Target: 4Fe-4S ferredoxin from the Asgard group (possibly one domain of the full protein): MIREKGRLLLVGSCMMSRYPEIVEEHVKRKGGYAILQVCLEETHVNQAGFKIGSIVRYSNLEEVVALTVDGSPHCVQLHFVIEDIKRHFTPDVETDHYVVERGKVHQISPKAVKRARHLSKIQKMFDKG
Starting design, a 66-residue minibinder: GYYEIRVGRRRLRLSERLSRRLRASPNRYVPNHEYRATVTRRGDTLFVLHDGRLWRVPLREVRYRN

The predicted pose of the binder on its target:
């Protein structure tokens, strides 16, 4: 299934519970995505990263997309994981990121995802304002 | 007895616990770890995430089997 589509959509645990309609819309994009729910409240981040990385590499995926509910501390780790997989294992895979806040979908750049890992960079943003 | 959902070529059995939770509310999310699936009810529709795909299943197509 995943190899057939070449594109993988990873949804956080809350996306199916709160926004299944948004998940349906995203899974249909670009001719279709294989979809996998990842619950980092139930699965250690290292185990999830190894599983996803293996899927991306052995399925030779063109794209991996993370779609999560914004403000969930476990779900932000999913965005970190796919960027780590790209950096360390599969540099040719395209990554994309979406978060949902109050029913509205926001596309998040890899740069914003990287910055979210560094509290000092976040603090500098507030110091400027 | 048990309830059964048809998703593609497969049939997923709904445990009595899962069936009870789905019938209790028209807006319900229940992980079905027994079948490696997630079922979300929205009104008369079930969204079923299973085997790398998302399925939309009308509640009227859910079958009860003895």
């Amino acid at each position: 299934m995943i190899r057939e589509k070449g594109r993988l959509l990873l949804v956080g645990s809350c996306m199916m519970s709160r926004y299944p309609e948004i998940v349906e819309e995203h899974v249909k994009r670009k001719g279709g995505y294989a979809i996998l729910q990842v619950c980092l409240e139930e699965t250690h981040v290292n185990q999830a990263g190894f599983k996803i990385g293996s899927i991306v590499r052995y399925s030779n995926l063109e794209e991996v997309v993370a779609l999560t509910v914004d403000g969930s501390p476990h779900c932000v780790q999913l965005h970190f994981v796919i960027e780590d997989i790209k950096r360390h294992f599969t540099p040719d895979v395209e990554t994309d990121h979406y978060v949902v806040e109050r029913g509205k979908v926001h596309q998040i750049s890899p740069k914003a995802v990287k910055r979210a890992r560094h509290l000092s960079k976040i603090q500098k943003m507030f110091d400027k304002g | 007895g048990y309830y059964e959902i048809r998703v593609g070529r497969r049939r997923l059995r709904l445990s009595e616990r899962l069936s009870r939770r789905l019938r209790a509310s028209p807006n319900r999310y229940v992980p079905n770890h027994e079948y490696r699936a997630t079922v979300t009810r929205r009104g008369d529709t079930l969204f079923v995430l299973h085997d790398g795909r998302l399925w939309r299943v009308p509640l009227r197509e859910v079958r009860y089997r003895n």
Every structure and every binding effect described here is computed; none has been measured.

Round 1 makes the mutation T40V in the starting design, which serves as the first template. The binder's T40 sits on strand 4, where its side chain hydrogen-bonds to the backbone of the target's M16. Valine is about the same size but has no hydroxyl, so it cannot keep that bond. The mutation is expected to enhance affinity, and T40V is carried into the template. V40 now rests against the side chains of M16 and P20 on the target. A likely reason is that a greasy side chain suits these nonpolar neighbors better than a polar one.

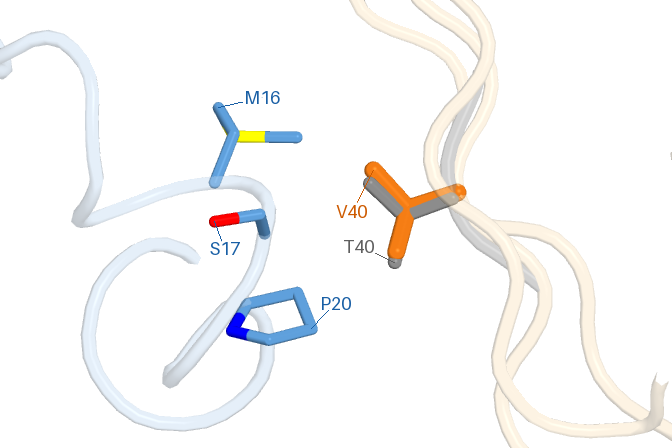
T40V in close-up, with the old side chain in gray, the new one in orange and the target's M16, S17 and P20 in blue. Here and below, any dashes link polar atoms that lie close in one sampled model; some don't hold up in repeat predictions, and the text doesn't count them.

Round 2 tests F47L. F47 is on strand 5 of the binder, and its ring lies against P20, E21 and E24 of the target. Leucine is also nonpolar, but smaller and not aromatic. Predicted affinity falls, so the template keeps F47. L47 reaches only P20, and the binder's R42 loses its side-chain hydrogen bond to the backbone of the target's R18. The smaller side chain probably covers too little of this surface.

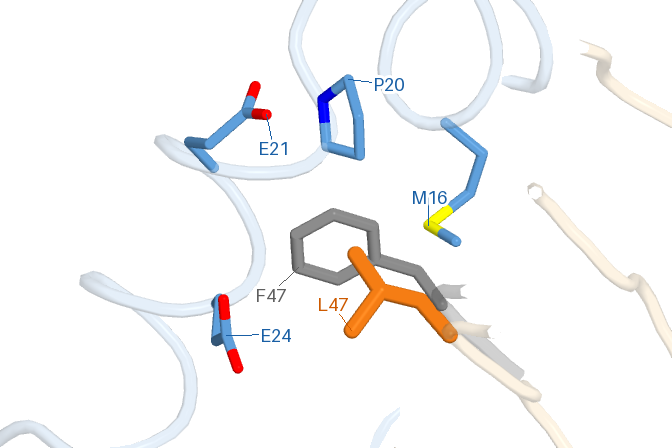
F47L in close-up, with the target's M16, P20, E21 and E24.

Round 3 turns to a binder loop with H33Y. H33 has only a slight contact with the target's E42, itself in a loop. The swap trades an imidazole for a larger phenol. Affinity is expected to stay about where it was, and the template is unchanged. Y33 makes the same slight contact with E42 as the histidine did, which fits a position that has little to do with the target either way.

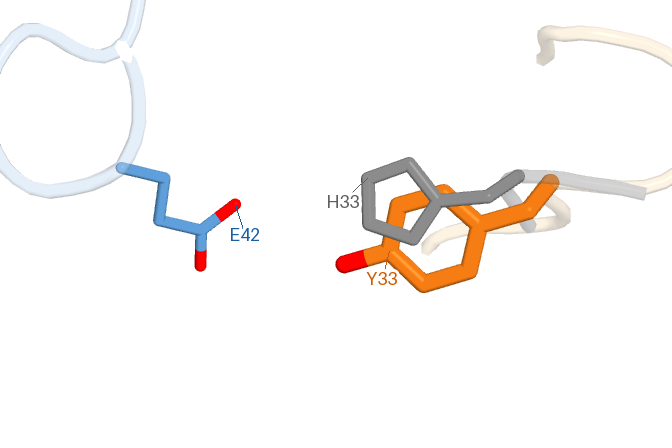
H33Y in close-up, with the target's E42.

Round 4 combines Y35D/G52Y, both in binder loops. Y35 has no steady contact with the target. G52 has no side chain to offer, but its backbone hydrogen-bonds with the backbone of I35, on a target strand. Together the mutations bring a predicted gain, and both join the template. D35 still has no steady contact. Y52 keeps the backbone bond and adds a ring that lies against I2, L36 and I55 of the target. That new nonpolar contact is the likelier source of the gain, although the two mutations are not tested apart.

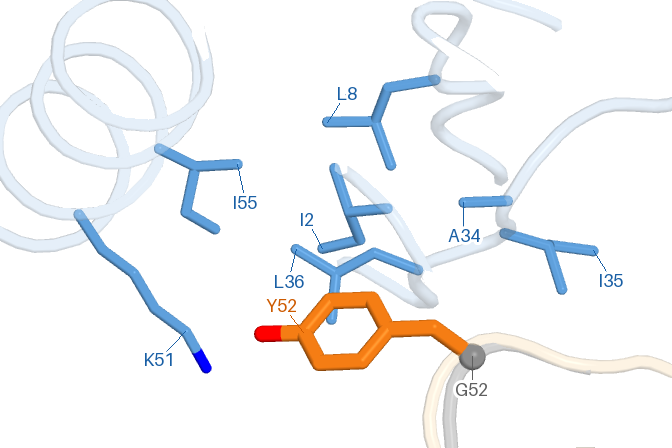
G52Y in close-up, with the target's I2, L8, A34, I35, L36, K51 and I55.

Round 5 pairs R42L/Y52W. On strand 4, the binder's R42 hydrogen-bonds through its side chain to the backbone of the target's R18, lies along P20 and forms a salt bridge with E21. Y52 has the contacts described in the previous round. The pair is expected to reduce affinity greatly, and neither mutation is kept. The model gives no dependable placement for the variant on the target, so there are no new contacts to read. Leucine cannot replace arginine's charge beside E21, which may be part of the problem, but the share due to Y52W is unknown.

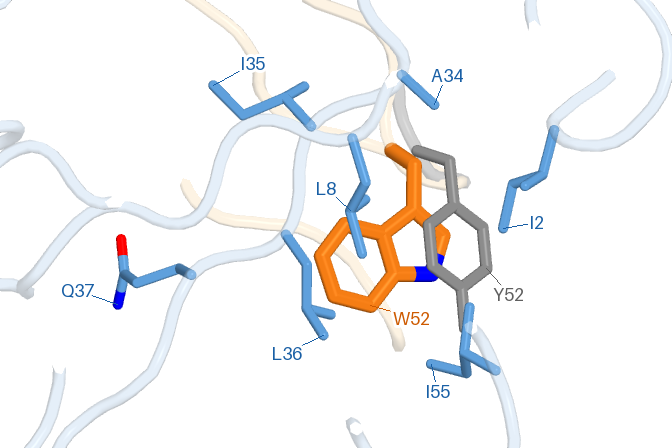
Y52W in close-up, the variant laid onto the earlier design's pose, with the target's I2, L8, A34, I35, L36, Q37 and I55.

Round 6 is L54A. L54 sits on strand 6 of the binder, and in the current template it lies against V23, E24 and V27 along a target helix. Alanine stays nonpolar but gives up most of the side chain. The predicted loss is large, and L54 stays. A54 has only faint contact with V27 and I35. The binder's R56 now also lies along E24, but that does not appear to compensate. The simplest reading is that alanine is too small to fill the space next to the helix.

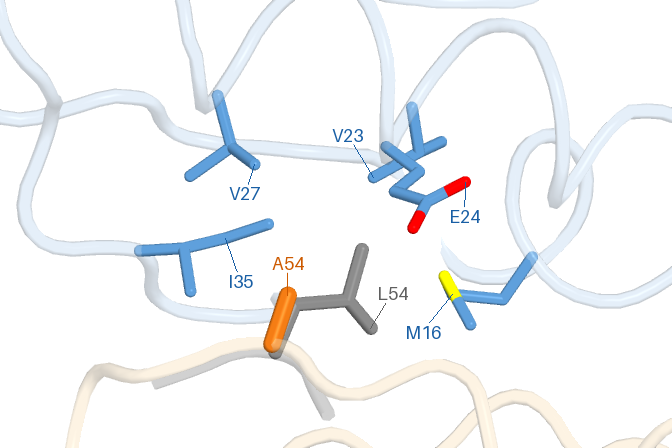
L54A in close-up, with the target's M16, V23, E24, V27 and I35.

Round 7 brings Y29Q. Y29, on strand 3 of the binder, lies against M16 and S17 of the target and hydrogen-bonds to Q37. Glutamine can also form hydrogen bonds, but it has no ring. This mutation is expected to hurt, and the template keeps its tyrosine. Q29 makes only slight contact with Q37. Nearby, the binder's T38 loses its hydrogen bond to Q37, and V40 no longer rests on P20. The missing aromatic surface probably matters here, since a polar group alone does not hold these contacts together.

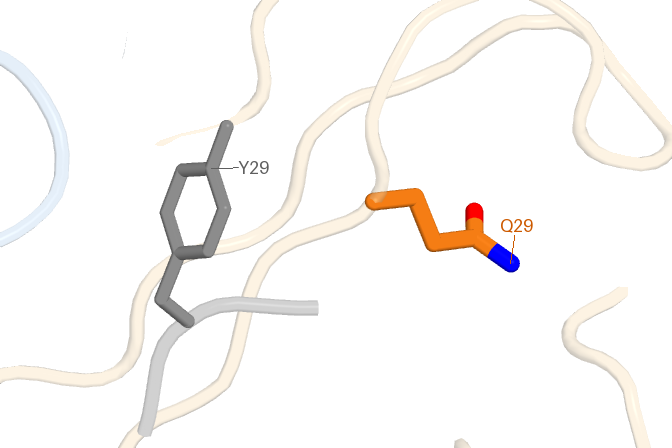
Y29Q in close-up, the old binder laid onto the new pose; no target residue is close enough to be drawn.

Round 8 returns to F47L, now in a template that carries T40V, Y35D and G52Y. F47 still lies against P20, E21 and E24. Predicted affinity falls sharply, a bigger drop than the same mutation gives in the starting design with T40V, and F47 remains. L47 touches E24 but neither P20 nor E21. R42 shifts its salt bridge from E21 to E24 and loses its bond to the backbone of R18, while L54 loses V23. T38 does come to rest on M16. Once again leucine seems a poor substitute for the larger ring, though the contacts do not settle why the drop is bigger this time.

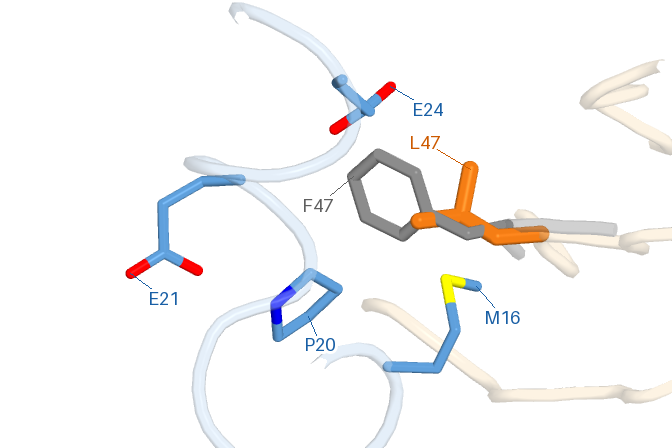
F47L in close-up in the later template, with the target's M16, P20, E21 and E24.

Round 9 joins F47M/Y52F. F47 has the same helix contacts as before, and Y52 lies against I2, L36 and I55 while its backbone bonds with that of I35. Methionine is long, flexible and nonpolar; phenylalanine is tyrosine without the hydroxyl. The pair is expected to reduce affinity, and the template does not change. M47 holds P20 and E24 but loses E21, whereas F52 keeps every contact that Y52 had. R56 also comes to lie along E24. Losing the ring at 47 may account for some of the drop, but the effect of Y52F cannot be separated from it.

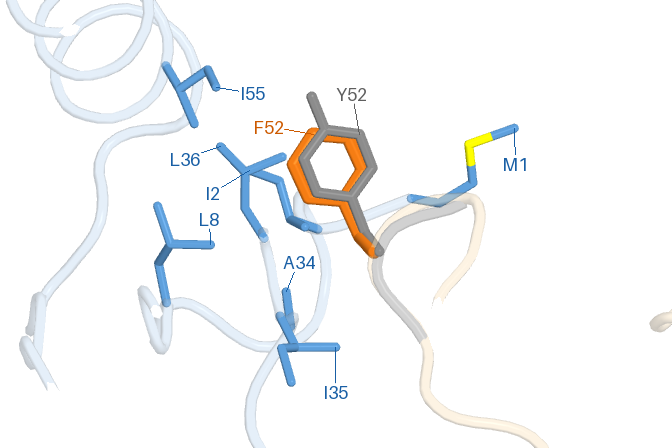
Y52F in close-up, with the target's M1, I2, L8, A34, I35, L36 and I55.

Round 10 puts an aromatic residue on strand 6 with R56W. The binder's R56 forms a salt bridge with E24 on the target helix. Tryptophan is large and carries no charge. A large loss of affinity is predicted, and R56 stays. The variant has no reliable modelled position on the target, so its contacts cannot be described. What is certain is that tryptophan cannot pair with the acid, and that probably contributes.

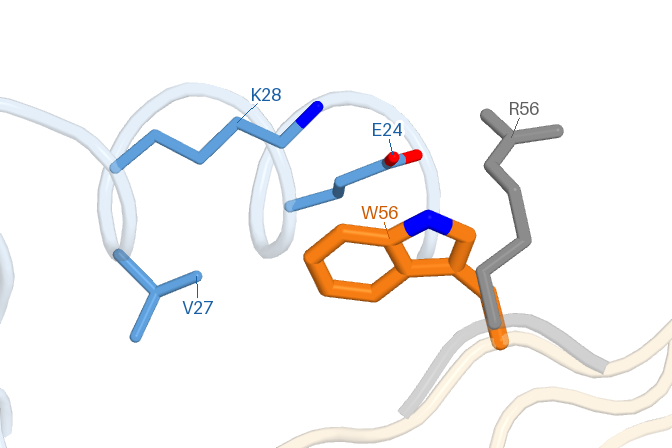
R56W in close-up, with the target's E24, V27 and K28.

Round 11 stays at this position with R56F. The residue being replaced is the same arginine, with its salt bridge to E24. Phenylalanine is smaller than tryptophan but just as uncharged. The mutation is expected to hurt badly, and the template is kept. As with tryptophan, the model settles on no trustworthy placement. The loss of positive charge beside E24 is again the plainest explanation.

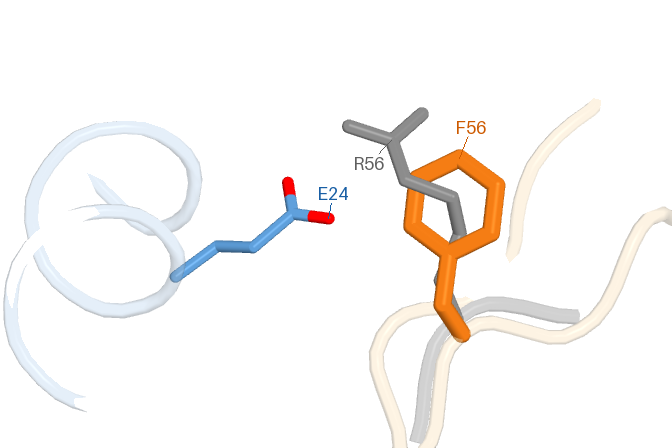
R56F in close-up, with the target's E24.

Round 12 tries P31E. P31 is on strand 3 of the binder and has no steady contact with the target. Glutamate replaces a rigid, nonpolar residue with a flexible, negatively charged one. Predicted affinity rises, and P31E enters the template alongside T40V, Y35D and G52Y. The new contacts do not explain this well. E31 comes near the target's E42, which has the same charge and should if anything repel it. The binder's T38 also comes to rest on M16, but whether that is behind the gain is unclear.

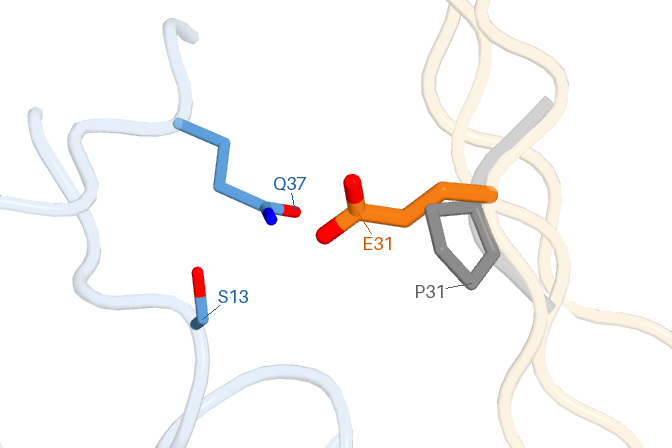
P31E in close-up, with the target's S13 and Q37.

Round 13 combines L49W/Y52V. L49, on strand 5 of the binder, lies against M16 and I35 of the target, and Y52 has its usual contacts with I2, L36 and I55 plus the backbone bond to I35. One mutation enlarges a nonpolar side chain, and the other replaces a ring with a small branched one. Together they give a large predicted loss, so both positions stay as they are. No believable pose comes out of the model. Tryptophan may be too bulky for the space leucine fills, and valine offers less surface than tyrosine, but the pair does not show which matters more.

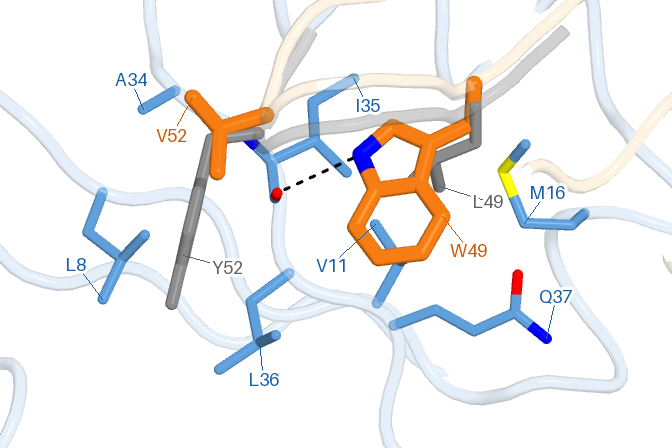
L49W and Y52V in close-up, with the target's L8, V11, M16, A34, I35, L36 and Q37.

Round 14 pairs E31R/F47L. E31 sits near the like-charged E42, and F47 lies against P20, E21 and E24. The first mutation reverses a charge, and the second is the leucine already seen at 47. The combination is expected to reduce affinity, and the template keeps E31 and F47. R31 does form a salt bridge with E42, while L47 touches only P20. Since F47L is predicted to hurt by itself, it may be enough to explain the drop. The effect of E31R alone remains unknown.

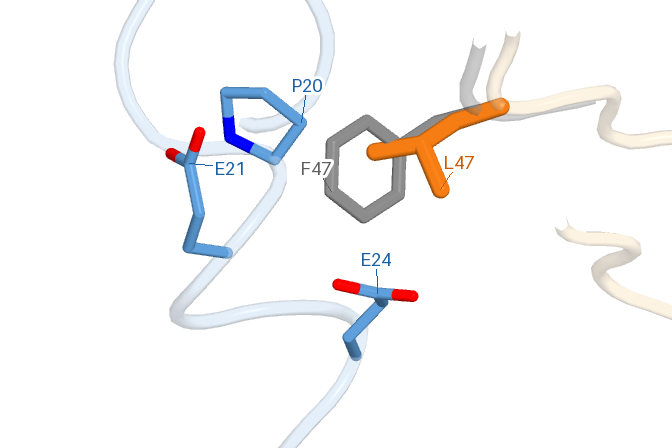
F47L in close-up, from the pair with E31R, with the target's P20, E21 and E24.

Round 15 places a positive charge on strand 5 with F47R. The ring it replaces lies against P20 and two acidic residues, E21 and E24. Arginine is long and can pair with acids. The mutation is nevertheless expected to hurt, and F47 stays. R47 forms salt bridges with both E21 and E24 and still lies along P20 and E24, while R42 adds a side-chain hydrogen bond to the backbone of S17. These polar gains apparently do not make up for the lost nonpolar ring.

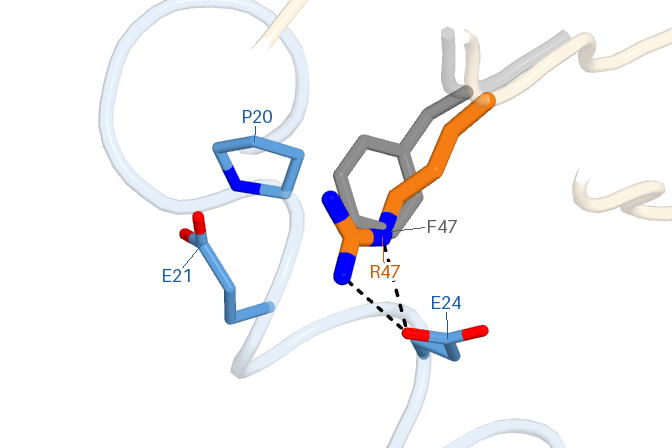
F47R in close-up, with the target's P20, E21 and E24.

Round 16 changes two neighbors on strand 4 with T38Y/V40I. T38 rests on M16 and Q37 and hydrogen-bonds to Q37, and V40 rests on M16 and P20. Both mutations add bulk. Predicted affinity drops a long way, and the template keeps T38 and V40. Y38 still lies against Q37 but loses the hydrogen bond and M16, and I40 keeps M16 but loses P20. The extra size probably fits poorly here, though the pair does not say at which position.

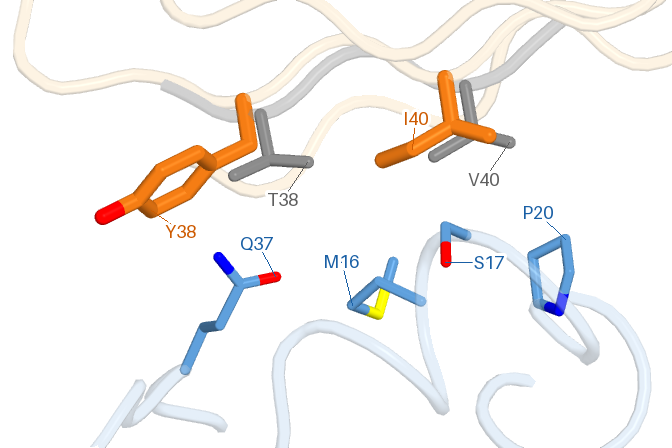
T38Y and V40I in close-up, with the target's M16, S17, P20 and Q37.

Round 17 makes T38Q/F47R. T38 has its contacts with M16 and Q37, and F47 its contacts with P20, E21 and E24. Glutamine is longer than threonine and also polar. The pair brings a large predicted loss, and neither mutation is adopted. The model offers no credible placement. F47R alone is already expected to reduce affinity, but by less, so T38Q may add to the harm.

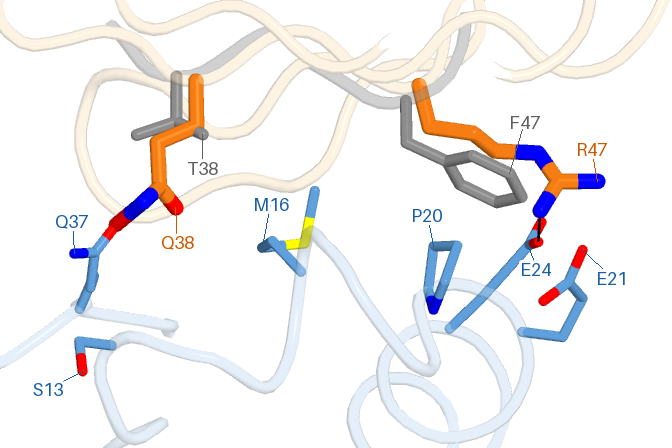
T38Q and F47R in close-up, with the target's S13, M16, P20, E21, E24 and Q37.

Round 18 is D51S, in the binder loop next to Y52. D51 has only a passing contact with the target's M1. Serine is smaller and uncharged. Little or no change in affinity is predicted, and the template keeps D51. S51 has no steady contact with the target, which suggests that the aspartate's side chain contributes little.

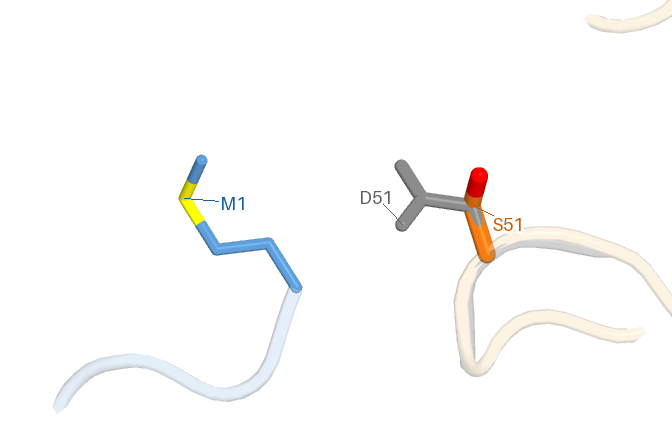
D51S in close-up, with the target's M1.

Round 19 returns to strand 6 with R56A. R56 still holds its salt bridge with E24. Alanine removes both the charge and nearly all of the side chain. The mutation is expected to reduce affinity, though less severely than tryptophan or phenylalanine there, and R56 remains. A56 only grazes E24, and T38 no longer rests on M16. Losing the charge is the likely common cause across all three replacements, with large aromatic rings perhaps adding a problem of fit.

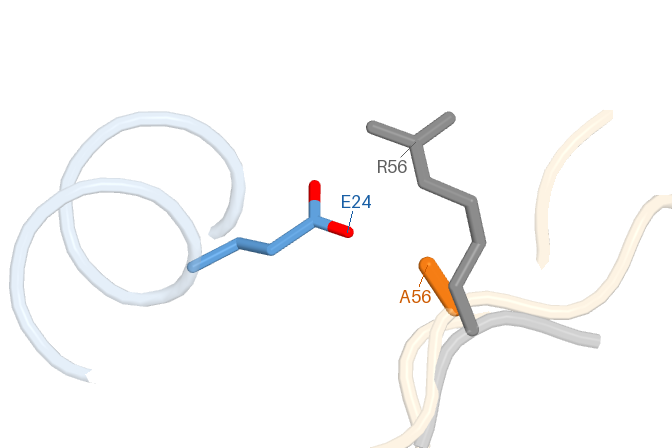
R56A in close-up, with the target's E24.

The best design is therefore the template from round 12, with T40V, Y35D, G52Y and P31E, and its predicted affinity is far higher than that of the starting design: GYYEIRVGRRRLRLSERLSRRLRASPNRYVENHEDRATVVRRGDTLFVLHDYRLWRVPLREVRYRN

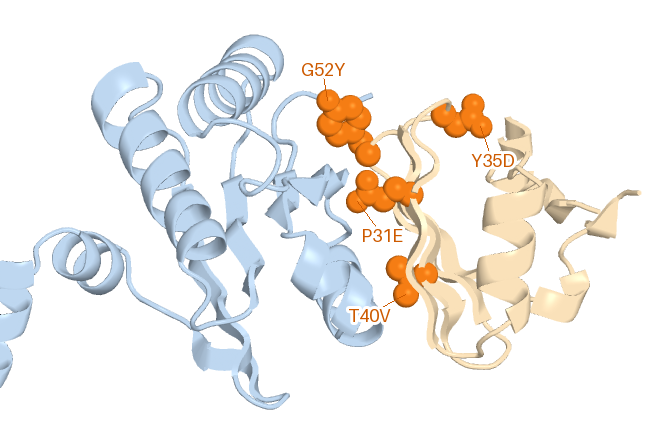
The whole final complex, with the target in pale blue, the binder in pale orange and the side chains that differ from the start as orange spheres.

For this target, the predictions favor a binder that covers the nonpolar side of the helix residues M16, P20, V23 and V27, and meets the acids E21 and E24 at their edge. Position 47 wants phenylalanine: leucine, methionine and arginine all come with predicted losses, although methionine is only seen alongside Y52F. Position 54 wants a side chain as large as leucine, and position 29 wants tyrosine, which offers both a ring and a hydrogen bond to Q37. At position 40, small and nonpolar valine is favored over threonine.

Position 56 wants arginine to face E24, and uncharged replacements are best avoided, large aromatic ones above all. R42 appears to play a similar part beside E21, but it is only changed together with Y52. Position 52 seems to want a tyrosine over I2, L36 and I55, yet its mutations always come in pairs, so that advice is tentative. The same caution applies to keeping leucine at 49 and threonine at 38.

Glutamate at 31 is favored over proline for reasons the contacts leave open. Positions 33 and 51 tolerate the one change tried at each, so they look like poor places to seek a gain. The broader lesson is that a new salt bridge is not worth having at any price: at position 47, the predictions favor keeping a well-placed ring over adding charge.